The target is a polymerase beta nucleotidyltransferase domain-containing protein from the Patescibacteria group.

Target sequence: MLNKNIIGQINKIVFRFLDPKRDKVFIFGSRASDKAMKFSDIDIGIETKRKIRGSTIEEIKELFEESDIPYTVDVVDFSDVSDKFKKVAKQKVIYLN

Starting nanobody, numbered sequentially along the chain: QVQLQESGGGLVQPGGSLRLSCTASESLDSLYVLGWYRQISGKERELVARINTIIDFIDYSDSVKGRFTITRDNTKNTVYLQMNSLKRGDTAVYYCNAIGFERGDLEQIWGQGTQVTVSS

Folding the sequences together gives this model.
């Protein structure tokens, strides 16, 4: 279950590496819908005009794995996905910023 | 469940100003994100301004930067949108939005909307 403490940790982890002025960060997939599945992973999307190194994405994922967040957190750089994927994934999103 | 009540919409001439208010039924401190969206007739709902209360970040759409200001007053559980230098293209229904928590999950909360019409 997502609560304020978990969302707080997600914000602190992602914005340690990302810049809220330049990078859009959002929750997508089942957790963004009104009928989120309780055992679904958390999917974090990043959409930005600047180049984000793959090592940065891996560092963010590592911090999520090391956290006490009780869910698997996936991180997706939307500059690396197809336009078809973007269209489907962004039908329902919750922006962090 | 948190409820949001908008007020302050109306008819204004180009170049004029208007202040929208959104009062929450609970403390604003229990809400994660506070914001304003608008829907221009025939278009999808779009962001106007948003506060992320965890990182203290305010995001404005490019179309309103420098003209609109989002603020909040925690003692009144109210979020404001000060709209200056209004243009005909700002005509829309403006919606208050918050993200809160319901049954251990995130929930988007919307007000009923308030009409802003910029016309001479």
């Amino acid at each position: 279950m997502l609560n304020k403490n978990i969302i707080g940790q997600i914000n602190k982890i992602v914005f340690r590496f990302l810049d809220p002025k330049r990078d859009k960060v959002f929750i997508f997939g089942s957790r963004a819908s009104d009928k989120a599945m309780k055992f679904s992973d958390i999917d974090i999307g990043i959409e930005t005009k600047r180049k984000i190194r793959g090592s940065t994405i891996e560092e963010i994922k590592e911090l999520f794995e090391e956290s006490d967040i009780p869910y698997t957190v996936d991180v997706v750089d939307f500059s690396d996905v197809s336009d078809k994927f973007k269209k489907v994934a962004k039908q329902k999103v919750i922006y962090l910023n | 469940q948190v409820q949001l009540q908008e007020s302050g919409g109306g008819l204004v001439q180009p170049g004029g100003s208007l202040r929208l208010s959104c009062t929450a039924s609970e403390s604003l401190d229990s809400l994660y994100v506070l914001g304003w969206y608008r829907q221009i007739s025939g278009k999808e709902r779009e962001l106007v301004a948003r506060i992320n209360t965890i990182i203290d970040f305010i995001d404005y759409s490019d179309s309103v930067k420098g003209r609109f200001t989002i603020t909040r007053d925690n003692t009144k559980n109210t979020v404001y949108l000060q709209m200056n230098s209004l243009k005909r293209g700002d005509t829309a229904v403006y919606y208050c939005n918050a993200i809160g928590f319901e049954r251990g999950d995130l929930e988007q909360i919307w007000g009923q909307g308030t009409q802003v019409t910029v016309s001479s």

All structures and binding effects here are computed predictions, not experimental measurements.

## Design 1: F57S

The binder's F57, in CDR2, rests against the target's loop residues P20 and K21. Is the binder predicted to be worse after F57S than the starting design?

Prediction: Yes, it binds worse. The serine has no reliably placed position, and it is probably too small and polar to replace a ring lying against proline and the lysine's hydrocarbon stem. F57 stays.

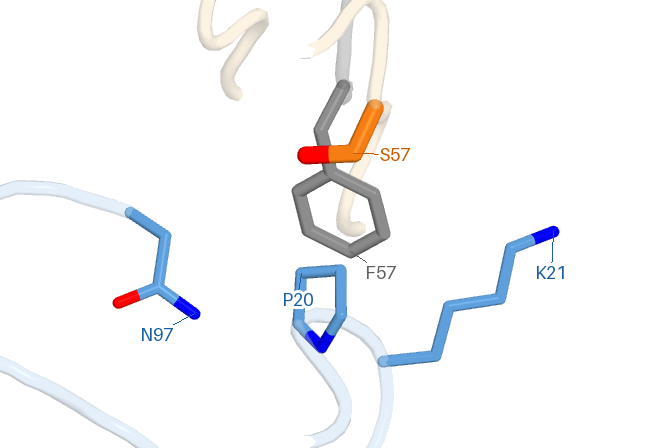
F57S beside the target's P20, K21 and N97, with the old side chain gray, the new one orange and target residues blue. Only one of the repeated predictions is pictured each time, with dashes for its possible hydrogen bonds; the text counts only contacts that most of the models share.

## Design 2: F101V

F101, in CDR3, lies against the target's L2, N3, K4 and I7. Should the F101V variant be considered a predicted downgrade from the starting design?

Prediction: No, an upgrade. Valine only grazes the target's L2 and I7, while the binder's Y32 now reaches the target's K4. A compact side chain may let the neighboring loops settle more comfortably. This becomes the working design.

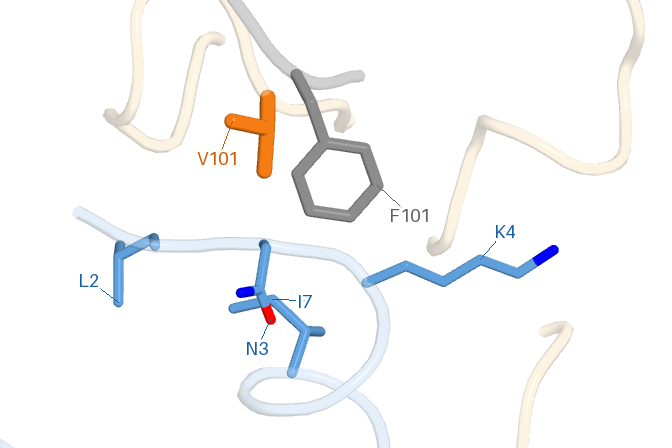
F101V with the target's L2, N3, K4 and I7.

## Design 3: I99V

I99, in CDR3, makes hydrophobic contact with the target's I94. Relative to the working design, is the I99V variant modelled as a tighter or a looser binder?

Prediction: Tighter. Valine keeps the same contact, so the contacts do not explain the gain, though isoleucine's extra carbon may have crowded the site. The change is carried forward.

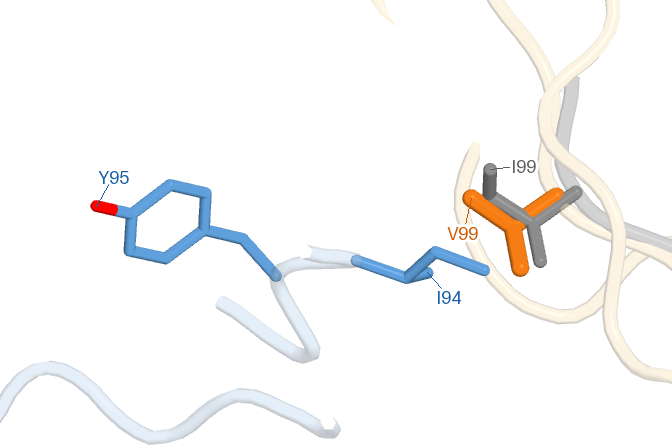
I99V near the target's I94 and Y95.

## Design 4: Y32F

Y32, in CDR1, now sits against the target's helix at K4 and I7. Is the binder expected to be worse after Y32F than the working design?

Prediction: No, it binds better. Phenylalanine keeps the contact with I7, and the binder's V101 settles against the target's N3 and I7. The hydroxyl had no hydrogen bond to the target in the working design, so removing it may suit this hydrophobic patch. The change is kept.

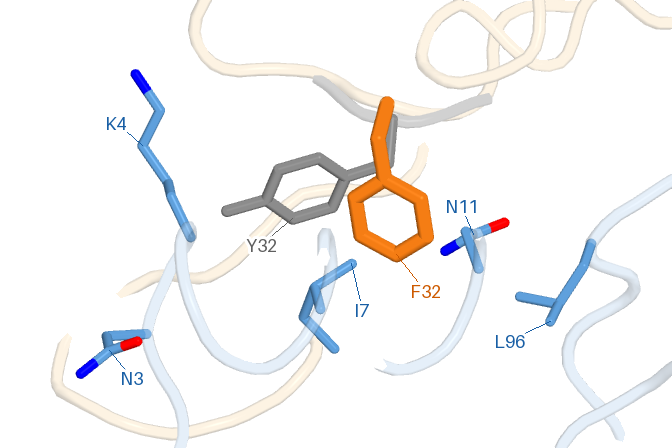
Y32F among the target's N3, K4, I7, N11 and L96.

## Design 5: R103G

R103, in CDR3, only brushes the target's M1. Is R103G a predicted downgrade from the working design?

Prediction: No, essentially a lateral move. Glycine makes no lasting contact with the target, which suggests that the arginine contributes little. The working design keeps R103.

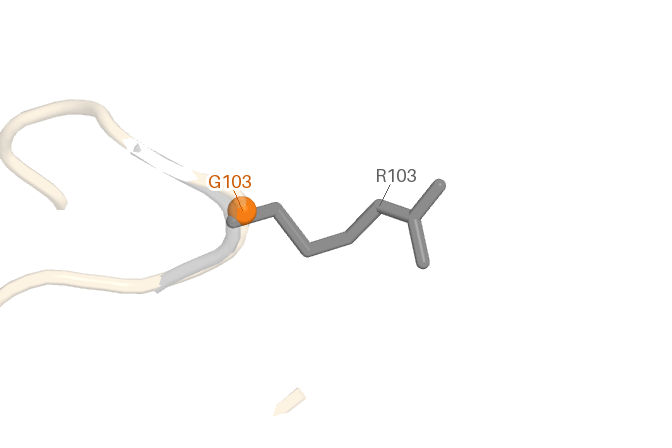
R103G, with no target residue near enough to be drawn.

## Design 6: I55Y

I55, in CDR2, nestles against the target's F15 and P20. Is the I55Y variant modelled as tighter or looser than the working design?

Prediction: Much looser. Tyrosine leaves both partners and lies against the target's N11, while the binder's I54 loses the target's G8 and K12. The ring probably cannot fit where isoleucine does and displaces its neighbor. I55 stays.

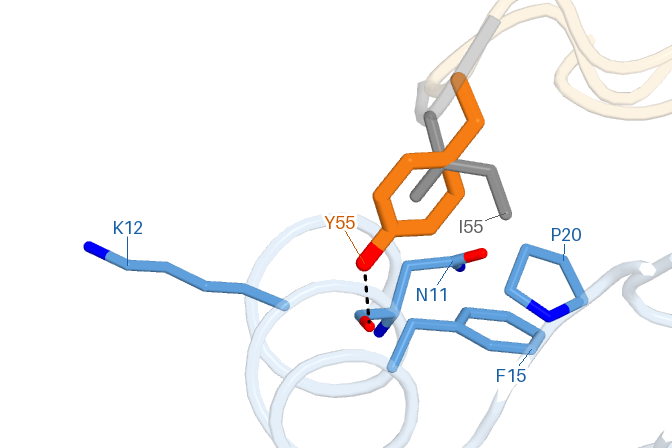
I55Y with the target's N11, K12, F15 and P20.

## Design 7: D105E

D105, in CDR3, forms a salt bridge with the target's R31. Does the predicted binding get worse after D105E?

Prediction: No, it binds about the same. The longer glutamate loses the bridge and just skims the target's L2, so this charge pair seems to add little. The change is not adopted.

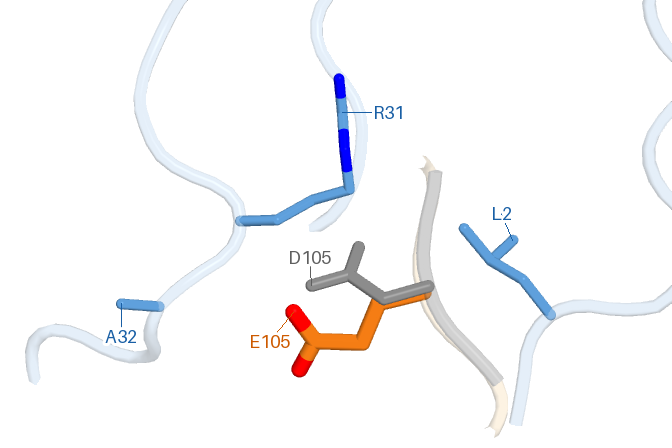
D105E near the target's L2, R31 and A32.

## Design 8: I55L

The I55L change moves the branch point of the side chain that meets the target's F15 and P20. Should we expect a downgrade from the working design?

Prediction: Yes, a large one. Leucine holds F15 but loses P20. The binder's I54 also parts from the target's K12, and its V101 from the target's I7. Since leucine and isoleucine are equal in size and similarly hydrophobic, shape is the likely issue. I55 is retained.

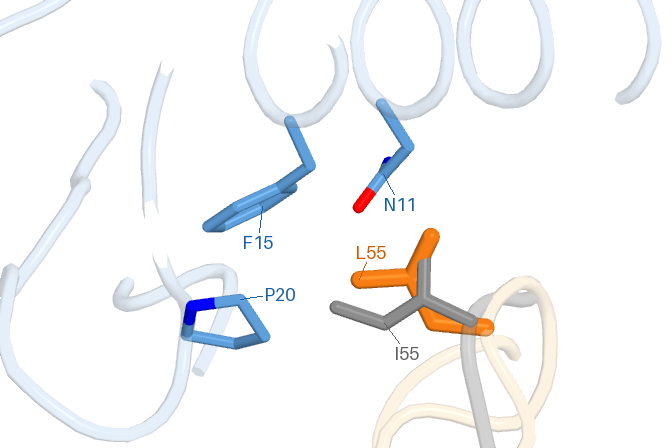
I55L beside the target's N11, F15 and P20.

## Design 9: F57M

F57 still covers the target's P20 and K21. Is the F57M variant predicted to bind more tightly or more loosely than the working design?

Prediction: Far more loosely. Methionine touches the same residues, so the contacts alone do not account for this. A flexible chain may be a poor substitute for a flat, rigid ring against proline. The working design is unchanged.

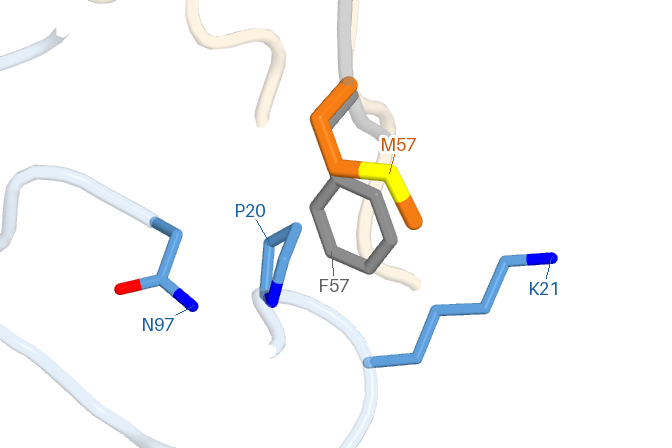
F57M against the target's P20, K21 and N97.

## Design 10: S30E

S30, in CDR1, makes only glancing contact with the target's K4. Is the binder expected to be worse after S30E?

Prediction: No, it binds about the same. Glutamate forms a salt bridge with K4, but the binder's I54 loses the target's K12 and its V101 loses the target's I7. The lost packing may cancel whatever the charge pair offers. S30 stays.

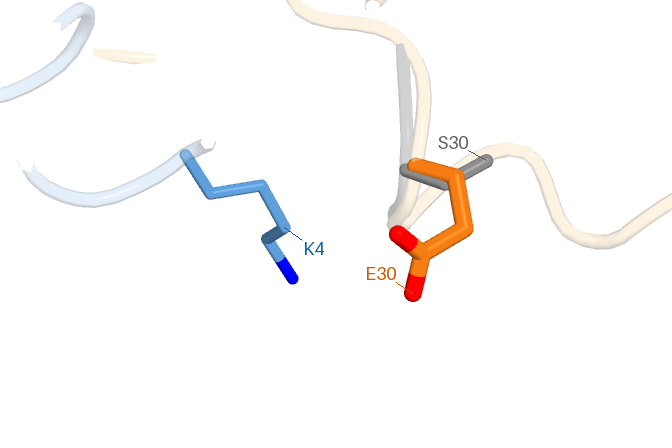
S30E next to the target's K4.

## Design 11: V33A

V33, in CDR1, leans on the target's L96. Does the V33A variant count as a predicted downgrade from the working design?

Prediction: Yes, a severe one. Alanine has no stable contact with the target. The binder's V101 loses the target's L2 and I7, and its D105 loses the bridge to R31, although its Q108 gains contact with the target's I94. Valine probably both covers L96 and helps hold CDR3 in place, and it is retained.

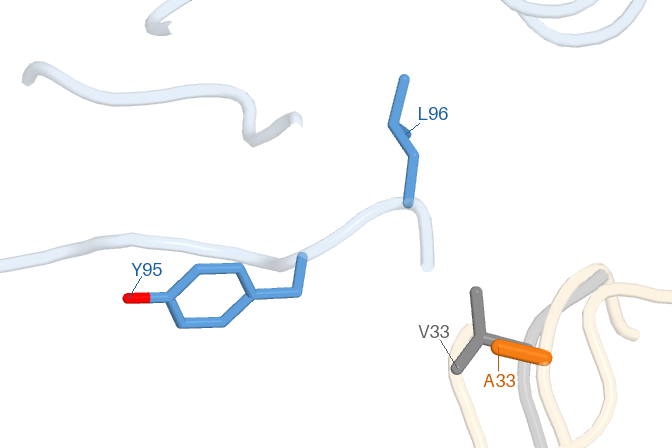
V33A near the target's Y95 and L96.

## Design 12: D59G

D59, in CDR2, forms a salt bridge with K24 on a target strand. Relative to the working design, is D59G modelled as tighter or looser?

Prediction: Tighter. Glycine gives up the bridge and makes no consistent contact in its place, so the contacts leave the gain unexplained. Perhaps the charge pair did not repay the cost of shedding water. The change joins the working design.

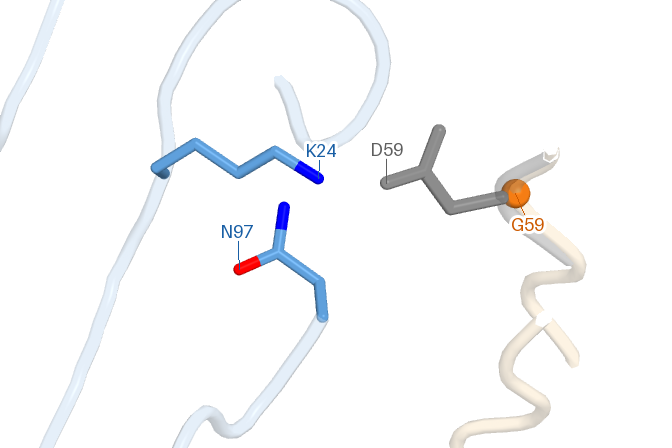
D59G with the target's K24 and N97.

## Design 13: R50K

R50, in CDR2, lies against the target's Y95 and N97 and hydrogen-bonds to the N97 backbone, but sits close to the target's K24, which is also positive. Is predicted binding worse after R50K?

Prediction: No, it is about the same. Lysine keeps only the packing against N97, and the binder's F32 gains contact with the target's L96. That gain and relief from the nearby like charge may offset the lost interactions. R50 stays.

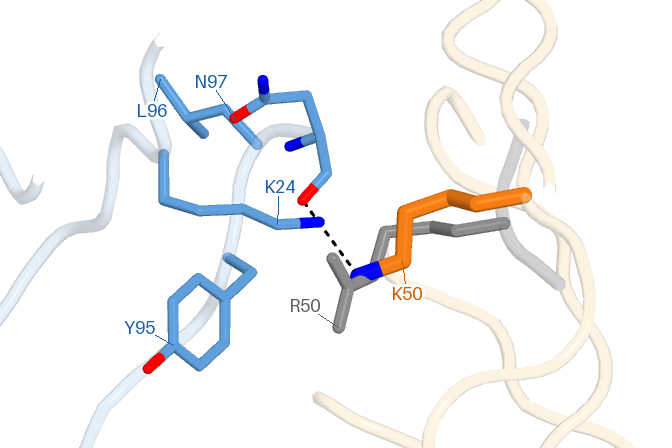
R50K among the target's K24, Y95, L96 and N97.

## Design 14: F57Y

F57 now touches the target's N97 as well as P20 and K21. Should F57Y be considered a predicted downgrade?

Prediction: No, it is on a par with the working design. Tyrosine preserves these contacts and adds a hydrogen bond to the P20 backbone. The ring seems to be what counts, with the hydroxyl bringing no net benefit. The change is not taken up.

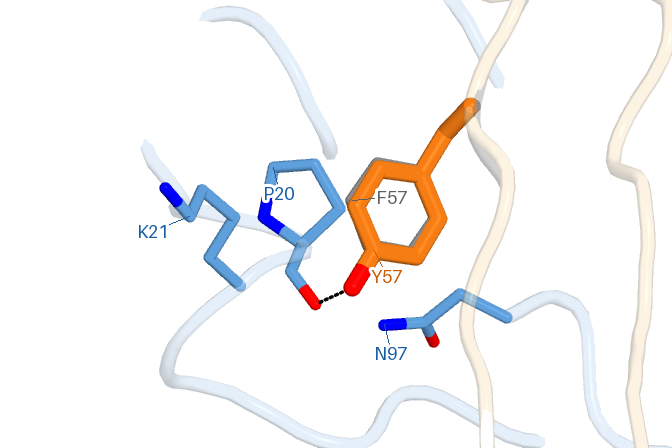
F57Y beside the target's P20, K21 and N97.

## Design 15: R103F

R103 remains at the edge of the interface, grazing the target's M1. Is the R103F variant expected to be tighter or looser?

Prediction: Neither; its modelled affinity roughly matches the working design's. Phenylalanine also just grazes M1. With arginine, glycine and phenylalanine faring alike, this position probably lies too far out to matter much. R103 stays.

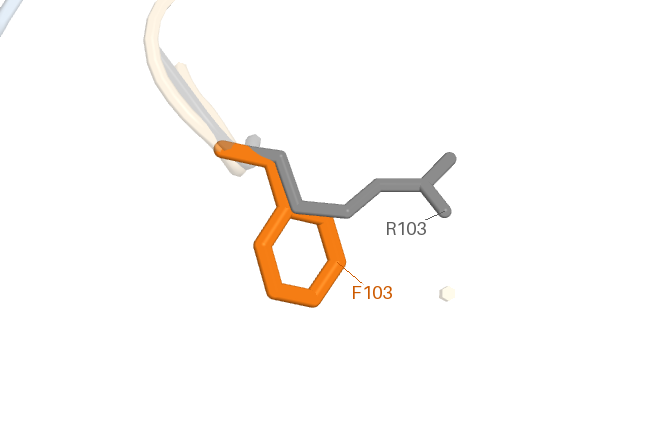
R103F, with no target residue close enough to appear.

## Design 16: F57I

F57I puts a branched aliphatic side chain where the ring meets the target's P20, K21 and N97. Is the binder predicted to be worse for it?

Prediction: Yes, it binds worse. Isoleucine reaches only P20. Taken with serine, methionine and tyrosine, this suggests that the site favors an aromatic face and that hydrophobicity alone is not enough. F57 is retained.

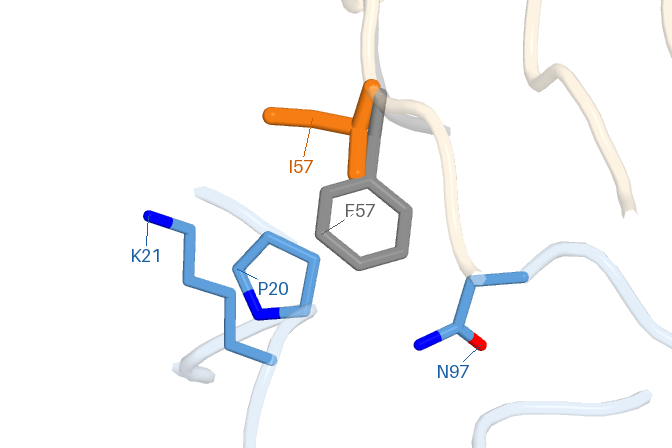
F57I with the target's P20, K21 and N97.

## Design 17: V101I

V101 sits against the target's L2, N3 and I7. Is V101I a predicted downgrade from the working design?

Prediction: No, a sideways step. Isoleucine keeps N3 and I7 but loses L2. The site appears to accept either branched side chain, whereas the original phenylalanine may have been too bulky. V101 stays.

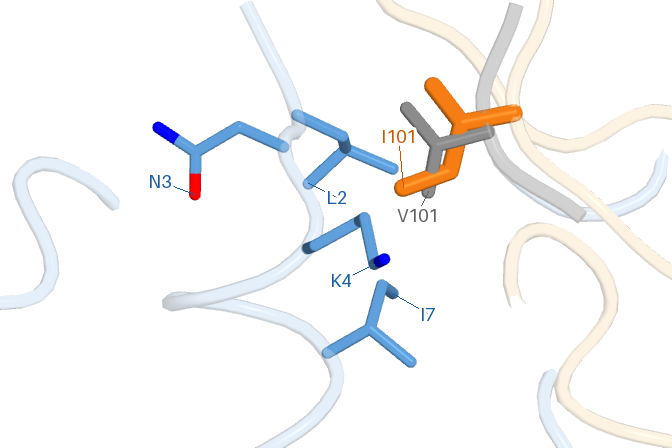
V101I near the target's L2, N3, K4 and I7.

## Design 18: D105E

D105 still pairs with the target's R31, and D105E returns in a working design that now carries D59G. Is the variant modelled as tighter or looser?

Prediction: Neither; it is about level. Glutamate again fails to keep the salt bridge, only brushing the target's R31 and A36. This supports the inference that the bridge is dispensable. D105 stays.

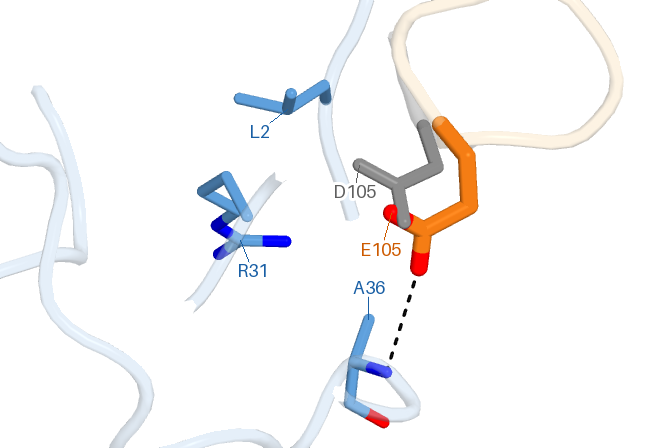
D105E beside the target's L2, R31 and A36.

## The resulting binder

The best design carries Y32F/D59G/I99V/F101V. It is predicted to bind far better than the starting nanobody, with a confidently modelled interface.

Final sequence: QVQLQESGGGLVQPGGSLRLSCTASESLDSLFVLGWYRQISGKERELVARINTIIDFIGYSDSVKGRFTITRDNTKNTVYLQMNSLKRGDTAVYYCNAVGVERGDLEQIWGQGTQVTVSS

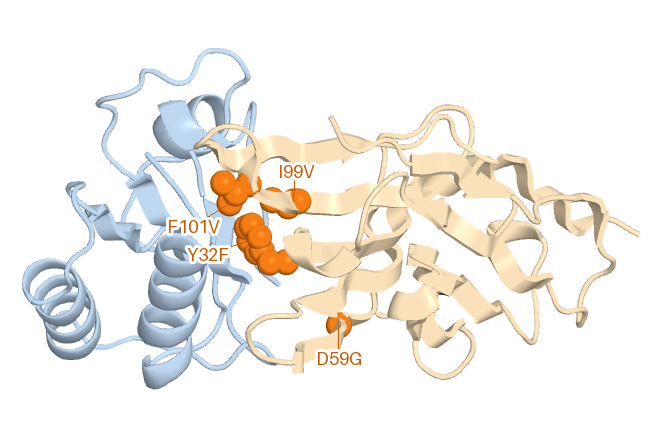
The whole final complex, with the target pale blue, the binder pale orange and side chains that differ from the start as orange spheres.

## What this target wants

The predictions favor closely fitted hydrophobic side chains. In the binder's CDR2, that means isoleucine at 55 against the target's F15 and P20, and an aromatic ring at 57 over P20 and K21. In CDR1, they favor phenylalanine at 32 on the target's I7 and valine at 33 on L96. In CDR3, they favor valine at 99 on the target's I94, and valine or isoleucine at 101 near N3 and I7.

The binder's I54 and L106 add packing, N52 hydrogen-bonds to the target's N11 and L96 backbone, and D29 and G104 make backbone hydrogen bonds with the target's K4 and L2, respectively. None of these binder positions was varied, so their importance is untested.

Salt bridges earn little in these models. Adding one at binder position 30 or losing one at 105 makes little difference, and glycine is preferred to the bridging aspartate at 59. Position 50 accepts arginine or lysine, and 103 tolerates very different side chains. The predictions argue most strongly against leucine or tyrosine at 55, alanine at 33 and methionine at 57, and also disfavor serine or isoleucine at 57 and phenylalanine at 101.